The target is a bacterial methylated-DNA--protein-cysteine methyltransferase, a protein that repairs alkylated DNA. The site spans strands, nearby loops and a helix, mixing hydrophobic and charged side chains.

Target sequence: MYRIHQAYQELKTDKKMMDTAFDNGYESLSGFGYTYKKIVKKAPSNYLNENLILINRLTTPIGPMFICATQQGICLLEFVDRRMLETEFKQLQNLLKGTIIFGENNHILQARLEMDEYFQGKRTNFTVQLHTPGTHFQQAVWDCLRTIPYGEISTYKQQAETLNNPKAVRAVASANGFNRVAIIIPCHRVIGSNGQLTGYGGGLARKQWLINHEKNNYQS

Starting minibinder, 67 residues: DDEDDPNLTPEEKAKRRLMRKLFKEIYELARQHAEEEAKGGDPAKLKELADQIEETAVKLMDVVISS

Predicted structure:
Amino acid sequence: MYRIHQAYQELKTDKKMMDTAFDNGYESLSGFGYTYKKIVKKAPSNYLNENLILINRLTTPIGPMFICATQQGICLLEFVDRRMLETEFKQLQNLLKGTIIFGENNHILQARLEMDEYFQGKRTNFTVQLHTPGTHFQQAVWDCLRTIPYGEISTYKQQAETLNNPKAVRAVASANGFNRVAIIIPCHRVIGSNGQLTGYGGGLARKQWLINHEKNNYQS
Amino acid sequence: DDEDDPNLTPEEKAKRRLMRKLFKEIYELARQHAEEEAKGGDPAKLKELADQIEETAVKLMDVVISS
């Protein structure tokens, strides 16, 4: 496990940079040196008022993903080939007033376990904490998504109705597209009113796969 | 695209070009993996493509965290 937060704490106690890099599992000083310089360049008082956004990777049967977390929870879980992913990283840093650094915390560890269980067909509900910055409307839409049961399908129109805003179907669809936490916030469970599989950040093949996966395992 | 932004330094422009290159590589590898899977999928080829996607994602993550 690589924890830049732990490395930062050790550097506060005058530990040698090389020892800190190896103790926290960095394989080269260039990787650690960049991360360390980024932390140290921000004065210690600034770190007291700024969120660290940890980034790591996670492997799934349908492709590799990036995962991000703060101390509050998972804030990004996206397939690495998602369009506009750079924009999502910028949005996170701006909205959370934080810096993305390599690392892992208990939220990421829990998410790895729960995602593994999900793909094995053994988990239908996620318990990992989320930290999802966004407008009040976006957060309402994402909360609505989380109420869609495993193995079931909803529509953008149904979401708009649930939110007491039946004319906002396009805005609901847009908010679904801004979901940064794939699978755990189950936007794959929402389709168009005409039954079309439209719009999924991970691609329509993955959307269909996730729908079928849940249906096949729900009856078990 | 990003090179049209007058507020970017030469270093930031180079970073964005590298990120775009790595995103394009990942997209192409993902497309090849999907095509191979649709053909019934040779397990060795699928693993090779998956490993290449992982390697490129590591490079992309390194660029994301760079200044």

All structures and effects on binding described here come from computation, not experiment.

Problem: Binder Ala57, in helix 2, rests against target Val80. What does A57S do?

Solution: Predicted binding is essentially unchanged, so the starting design remains the parent, the design on which candidates are built. Serine touches target Phe66 and Val80 and seems small enough to fit.

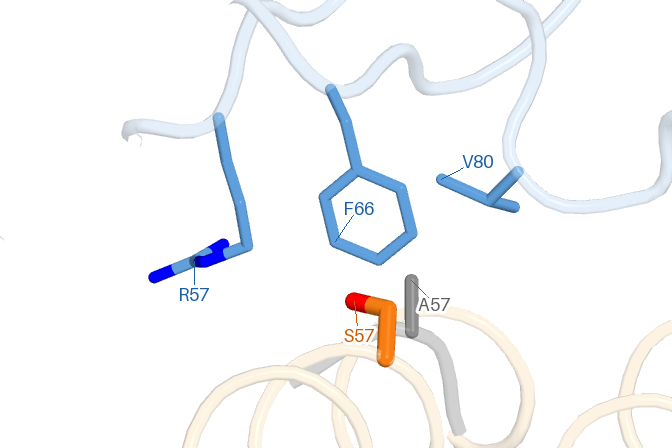
A57S is shown with the old side chain gray, the new one orange, and target Arg57, Phe66 and Val80 blue. Each close-up shows one of several predicted models, with close polar atoms joined by dashes; some don't hold up in repeat predictions, and the text doesn't count them.

Problem: Binder Met19, in helix 1, touches target Glu86. In helix 2, Glu54 forms a salt bridge with target Arg57, hydrogen-bonds to Thr59 and touches Pro64. How does M19V+E54V fare?

Solution: The pair is predicted to weaken binding and is dropped. No reliable pose emerges. Valine cannot make glutamate's polar contacts, a plausible cause, though position 19 may contribute.

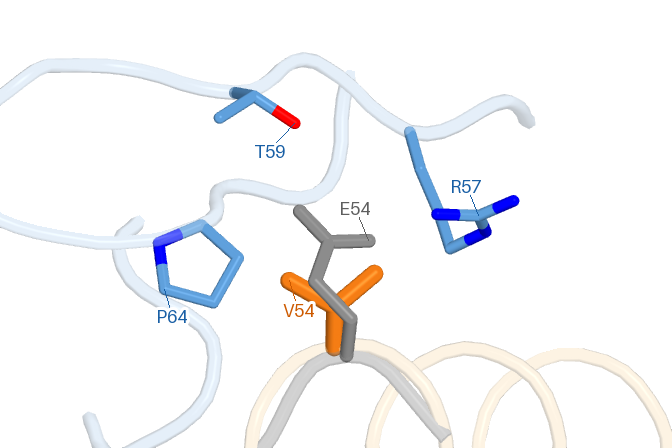
E54V is overlaid on the parent's pose beside target Arg57, Thr59 and Pro64.

Problem: Binder Glu54 pairs with target Arg57, and binder Ala57 meets target Val80. What follows from E54R+A57G?

Solution: Predicted binding is reduced, and the parent stays. The binder's placement is uncertain, but arginine could repel target Arg57, and glycine could loosen the helix.

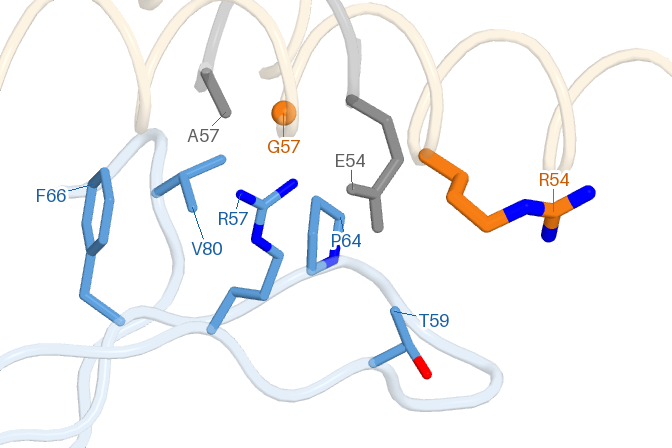
E54R+A57G appears with target Arg57, Thr59, Pro64, Phe66 and Val80.

Problem: Binder Met61, in helix 2, lies across target strand residues Ile55, Asn56, Arg57, Phe66 and Phe102. What is the effect of M61H?

Solution: It is predicted to weaken binding and is set aside. Although no pose is dependable, a rigid, polar ring probably suits this largely hydrophobic patch poorly.

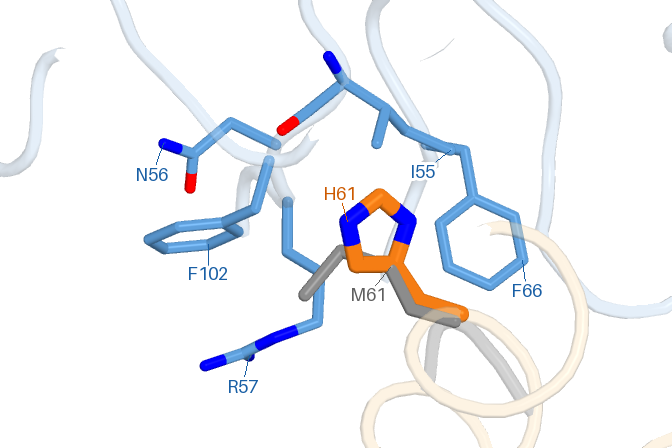
M61H is overlaid on the parent's pose among target Ile55, Asn56, Arg57, Phe66 and Phe102.

Problem: Binder Met19 touches target Glu86, while Ile65, late in helix 2, meets target Ile100, Ile101 and Phe102. How does M19L+I65T compare?

Solution: Predicted binding is improved, making this candidate the parent. Both new residues keep the same partners, so the contacts neither explain the gain nor assign it to one substitution.

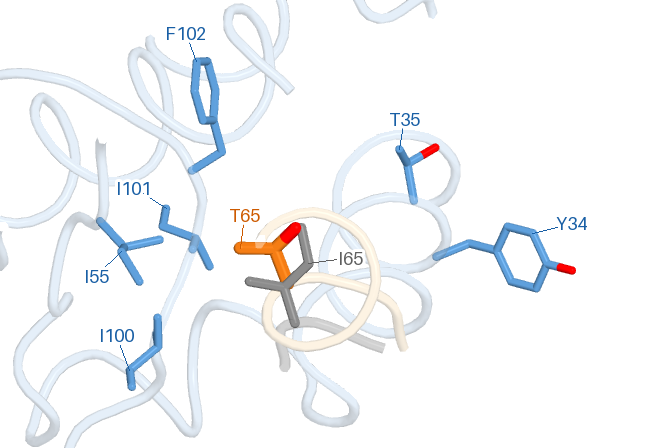
I65T is shown with target residues including Ile100, Ile101 and Phe102.

Problem: Binder Leu60, in helix 2, sits against target Phe66. What does L60I do?

Solution: It is predicted to strengthen binding greatly and is carried forward. Ile60 still touches target Phe66. Branching closer to the backbone may fit the aromatic ring better, though the contacts alone do not show why.

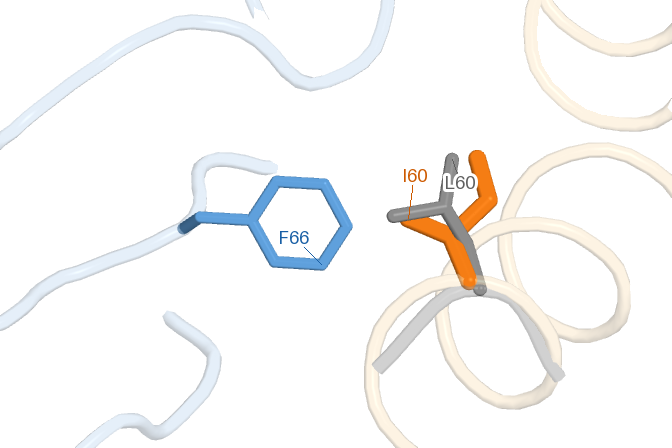
L60I appears beside target Phe66, with the old binder overlaid on the new pose.

Problem: Binder Ala57 now rests on target Phe66, and neighboring Val58 grazes target Arg57. What happens with A57T+V58A?

Solution: Predicted binding is sharply reduced, and the parent is retained. The contacts stay the same and offer no explanation. Branched threonine may fit poorly, but trimming Val58 could also matter.

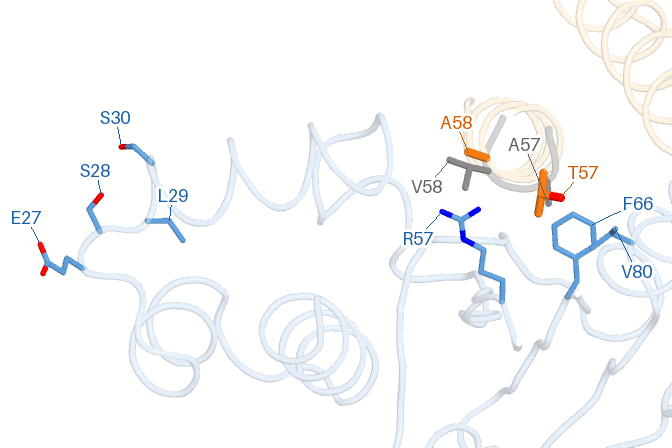
A57T+V58A is shown with target residues including Arg57, Phe66 and Val80.

Problem: Binder Glu54 engages target Arg57 and Pro64, and binder Ala57 touches target Phe66. How does E54M+A57M fare?

Solution: This candidate is predicted to weaken binding greatly and is discarded. Met54 touches target Arg57 without a salt bridge, Met57 spreads over target Pro64, Phe66 and Val80, and binder Met61 loses target Arg57. Lost charge pairing or crowding may outweigh the added packing.

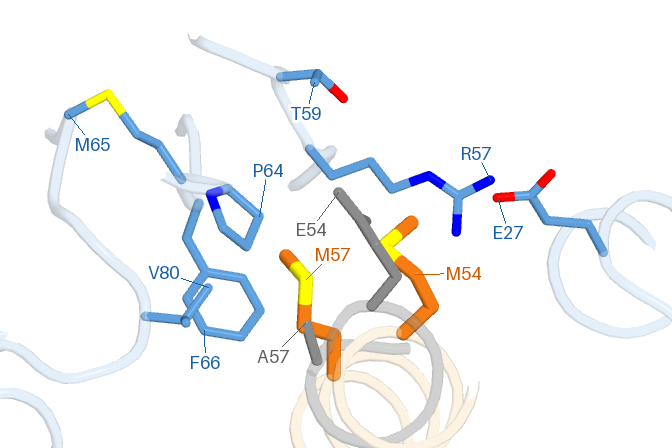
E54M+A57M appears with target residues including Arg57, Pro64, Phe66 and Val80.

Problem: Binder Tyr27, in helix 1, contacts target loop residue Arg83. Val64, in helix 2, meets target Phe89 and Ile100. What does Y27E+V64L do?

Solution: The pair is predicted to strengthen binding and joins the parent. Glu27 brushes target Asp81, Arg82 and Met84, while Leu64 keeps valine's partners. Binder Arg20 gains a salt bridge to target Glu86 but also nears the like-charged Lys90. That bridge or fuller packing by leucine may help, though neither substitution is tested alone.

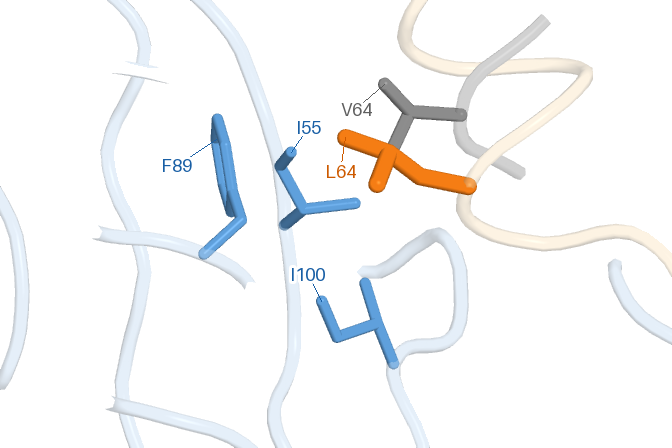
V64L is shown with target Ile55, Phe89 and Ile100.

Problem: Binder Ala30, in helix 1, touches target Asp81, and binder Met61 covers the strand patch around target Ile55. What comes of A30S+M61I?

Solution: Predicted binding is about the same, so the parent stands. Ser30 hydrogen-bonds to target Asp81, and Ile61 keeps the patch except for target Phe102. The effects may cancel, or both may be small.

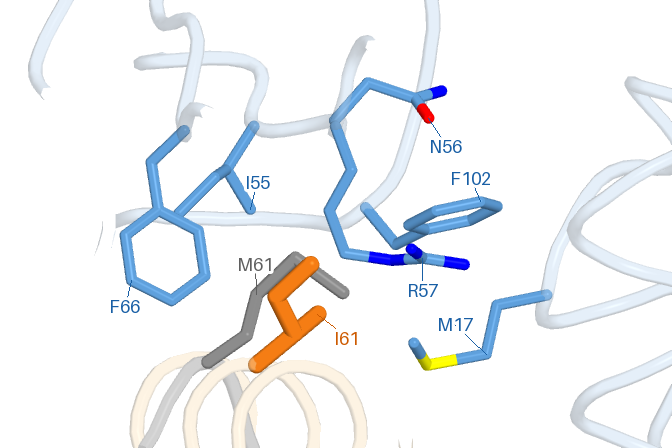
M61I appears with target residues including Ile55, Arg57, Phe66 and Phe102.

Problem: Binder Lys47, in helix 2, has no consistent target partner. What does K47Y change?

Solution: Predicted binding holds level, and the substitution is not kept. The pose shifts, but tyrosine also finds no lasting contact, suggesting a position outside the interface.

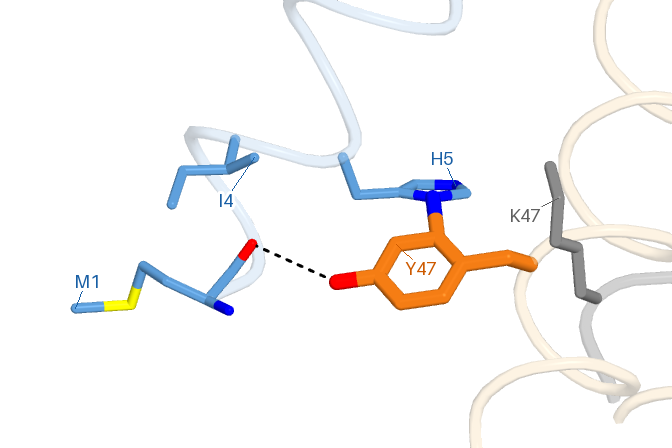
K47Y is shown with target Met1, Ile4 and His5.

Problem: Binder Asp51, in helix 2, lacks a stable target contact, whereas Thr65 touches target Ile100, Ile101 and Phe102. How does D51I+T65Y compare?

Solution: Predicted binding is greatly reduced, leaving the parent in place. In a shifted pose, Ile51 reaches target Leu11, but Tyr65 retains only target Phe102. Binder Ala57, Met61 and Leu64 lose target Phe66, Arg57 and Phe89, respectively. The bulky ring may displace helix 2.

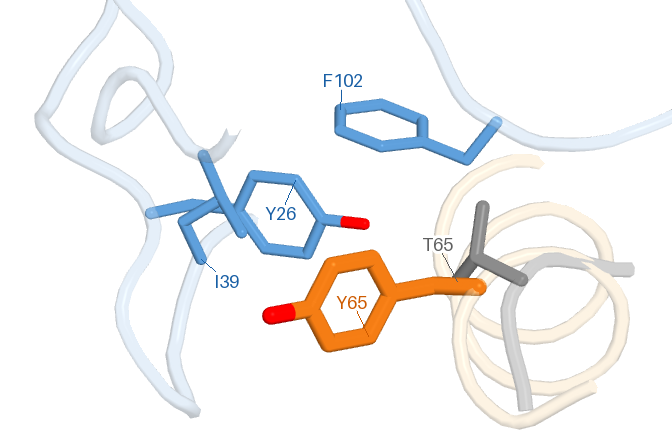
T65Y appears with target Tyr26, Ile39 and Phe102, with the old binder overlaid on the new pose.

Problem: Binder Gln52, in helix 2, has no regular target partner, and Thr65 lies along target Ile100 to Phe102. What about Q52E+T65F?

Solution: The pair is predicted to weaken binding markedly and is rejected. No trustworthy pose results. An aromatic ring at position 65 may again be too large, although Q52E could contribute.

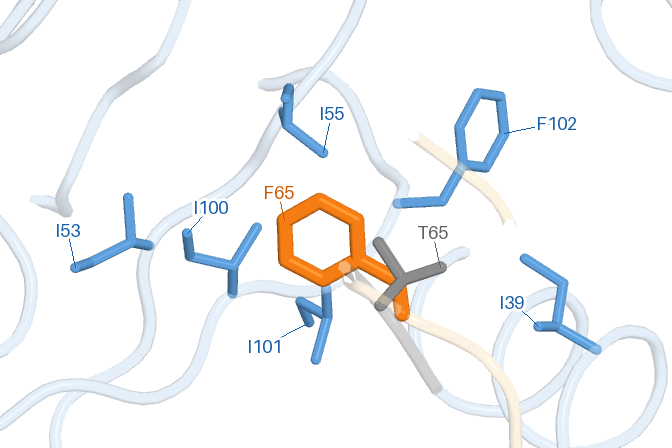
T65F is overlaid on the parent's pose with target residues including Ile100, Ile101 and Phe102.

Problem: Binder Glu54 bridges to target Arg57 and touches Pro64, while binder Thr65 meets target Ile100 to Phe102. What does E54D+T65I do?

Solution: Predicted binding is reduced, so neither substitution is kept. The pose moves, and Ile65 adds target Tyr34 to threonine's partners. Asp54 merely grazes target Pro64, probably being too short to maintain the salt bridge.

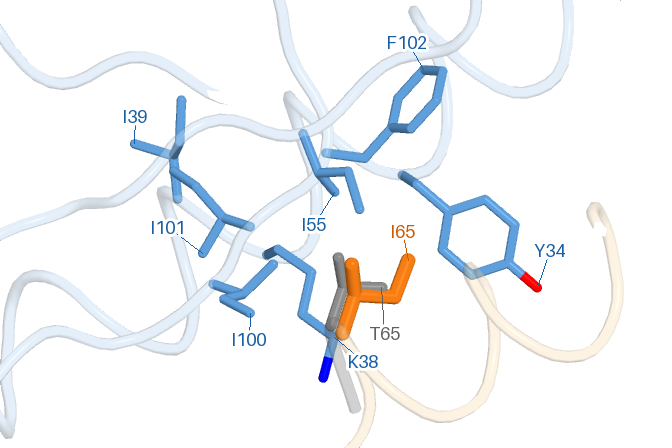
T65I is shown with target residues including Tyr34, Ile100, Ile101 and Phe102.

Problem: Binder Asp51 makes no persistent target contact. How does D51L fare?

Solution: Predicted binding is effectively unchanged, and the parent stays. Leu51 meets target Leu11 and Met17 in a shifted pose. Other contacts form too, but binder Thr65 loses target Ile100. This tolerance of a hydrophobic residue suggests that tyrosine was the larger problem in D51I+T65Y.

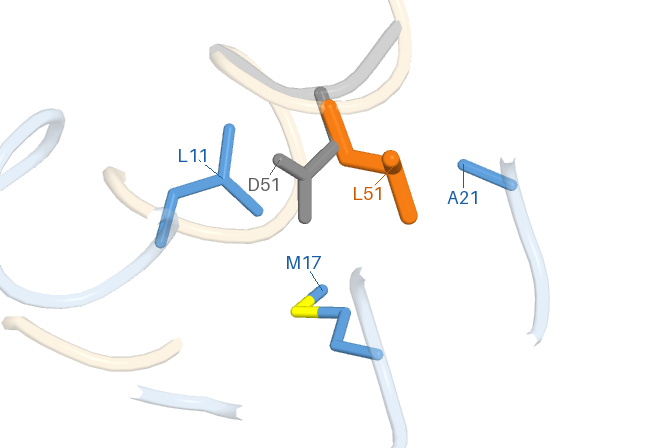
D51L appears with target Leu11, Met17 and Ala21, with the old binder overlaid on the new pose.

Problem: Binder Glu55, in helix 2, has no fixed target partner, and terminal Ser67 skims target Lys42. What follows from E55A+S67N?

Solution: Little change in binding is predicted, and the parent is kept. Ala55 remains unengaged, and Asn67 only brushes target Lys41, Thr99 and Ile100. Both positions appear peripheral.

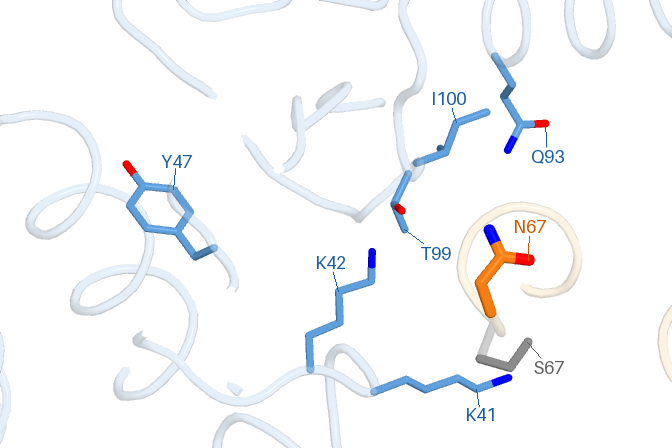
S67N is shown with target residues including Lys41, Lys42, Thr99 and Ile100.

Problem: Binder Glu54 engages target Arg57 and Pro64, and binder Leu64 sits against target Phe89 and Ile100. What is the effect of E54F+L64I?

Solution: It is predicted to weaken binding severely and is not adopted. The binder cannot be placed reliably. Phenylalanine's inability to form the salt bridge is a likely cause, though altered branching at position 64 may add to it.

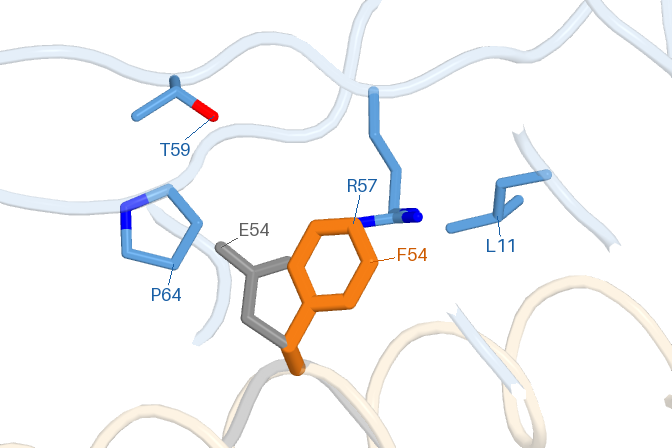
E54F is overlaid on the parent's pose with target Leu11, Arg57, Thr59 and Pro64.

The best design carries M19L+Y27E+L60I+V64L+I65T, and its predicted binding is greatly improved over the start.

Final sequence: DDEDDPNLTPEEKAKRRLLRKLFKEIEELARQHAEEEAKGGDPAKLKELADQIEETAVKIMDVLTSS

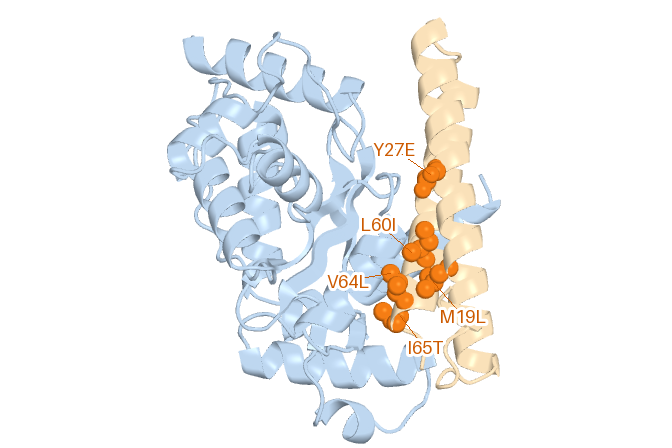
The final complex shows the target in pale blue and the binder in pale orange, with side chains that differ from the start as orange spheres.

The predictions favor a binder whose helix 2 lays closely fitted aliphatic side chains against the target's strands. Ile60 on target Phe66 has the clearest support. Binder Met61 covers the patch around target Ile55, where isoleucine seems tolerable and histidine is disfavored. Binder Leu64 reaches target Phe89 and Ile100. Compact residues are favored alongside them: alanine or serine at binder position 57, facing target Phe66 and Val80, and threonine at 65, facing target Ile100 to Phe102.

Around this core, the predictions favor binder Glu54 paired with target Arg57. Every candidate replacing it has reduced predicted binding, though each carries another substitution. Helix 1 adds hydrophobic Phe23 against target Leu85, Glu86 and Phe89, and Ile26 against target Val80. Binder Arg20 and Asp2 form salt bridges with target Glu86 and Lys90, respectively.

The models argue against losing the glutamate at binder position 54, adding bulk at 57 or placing aromatic rings at 65. Extra peripheral contacts bring little predicted benefit.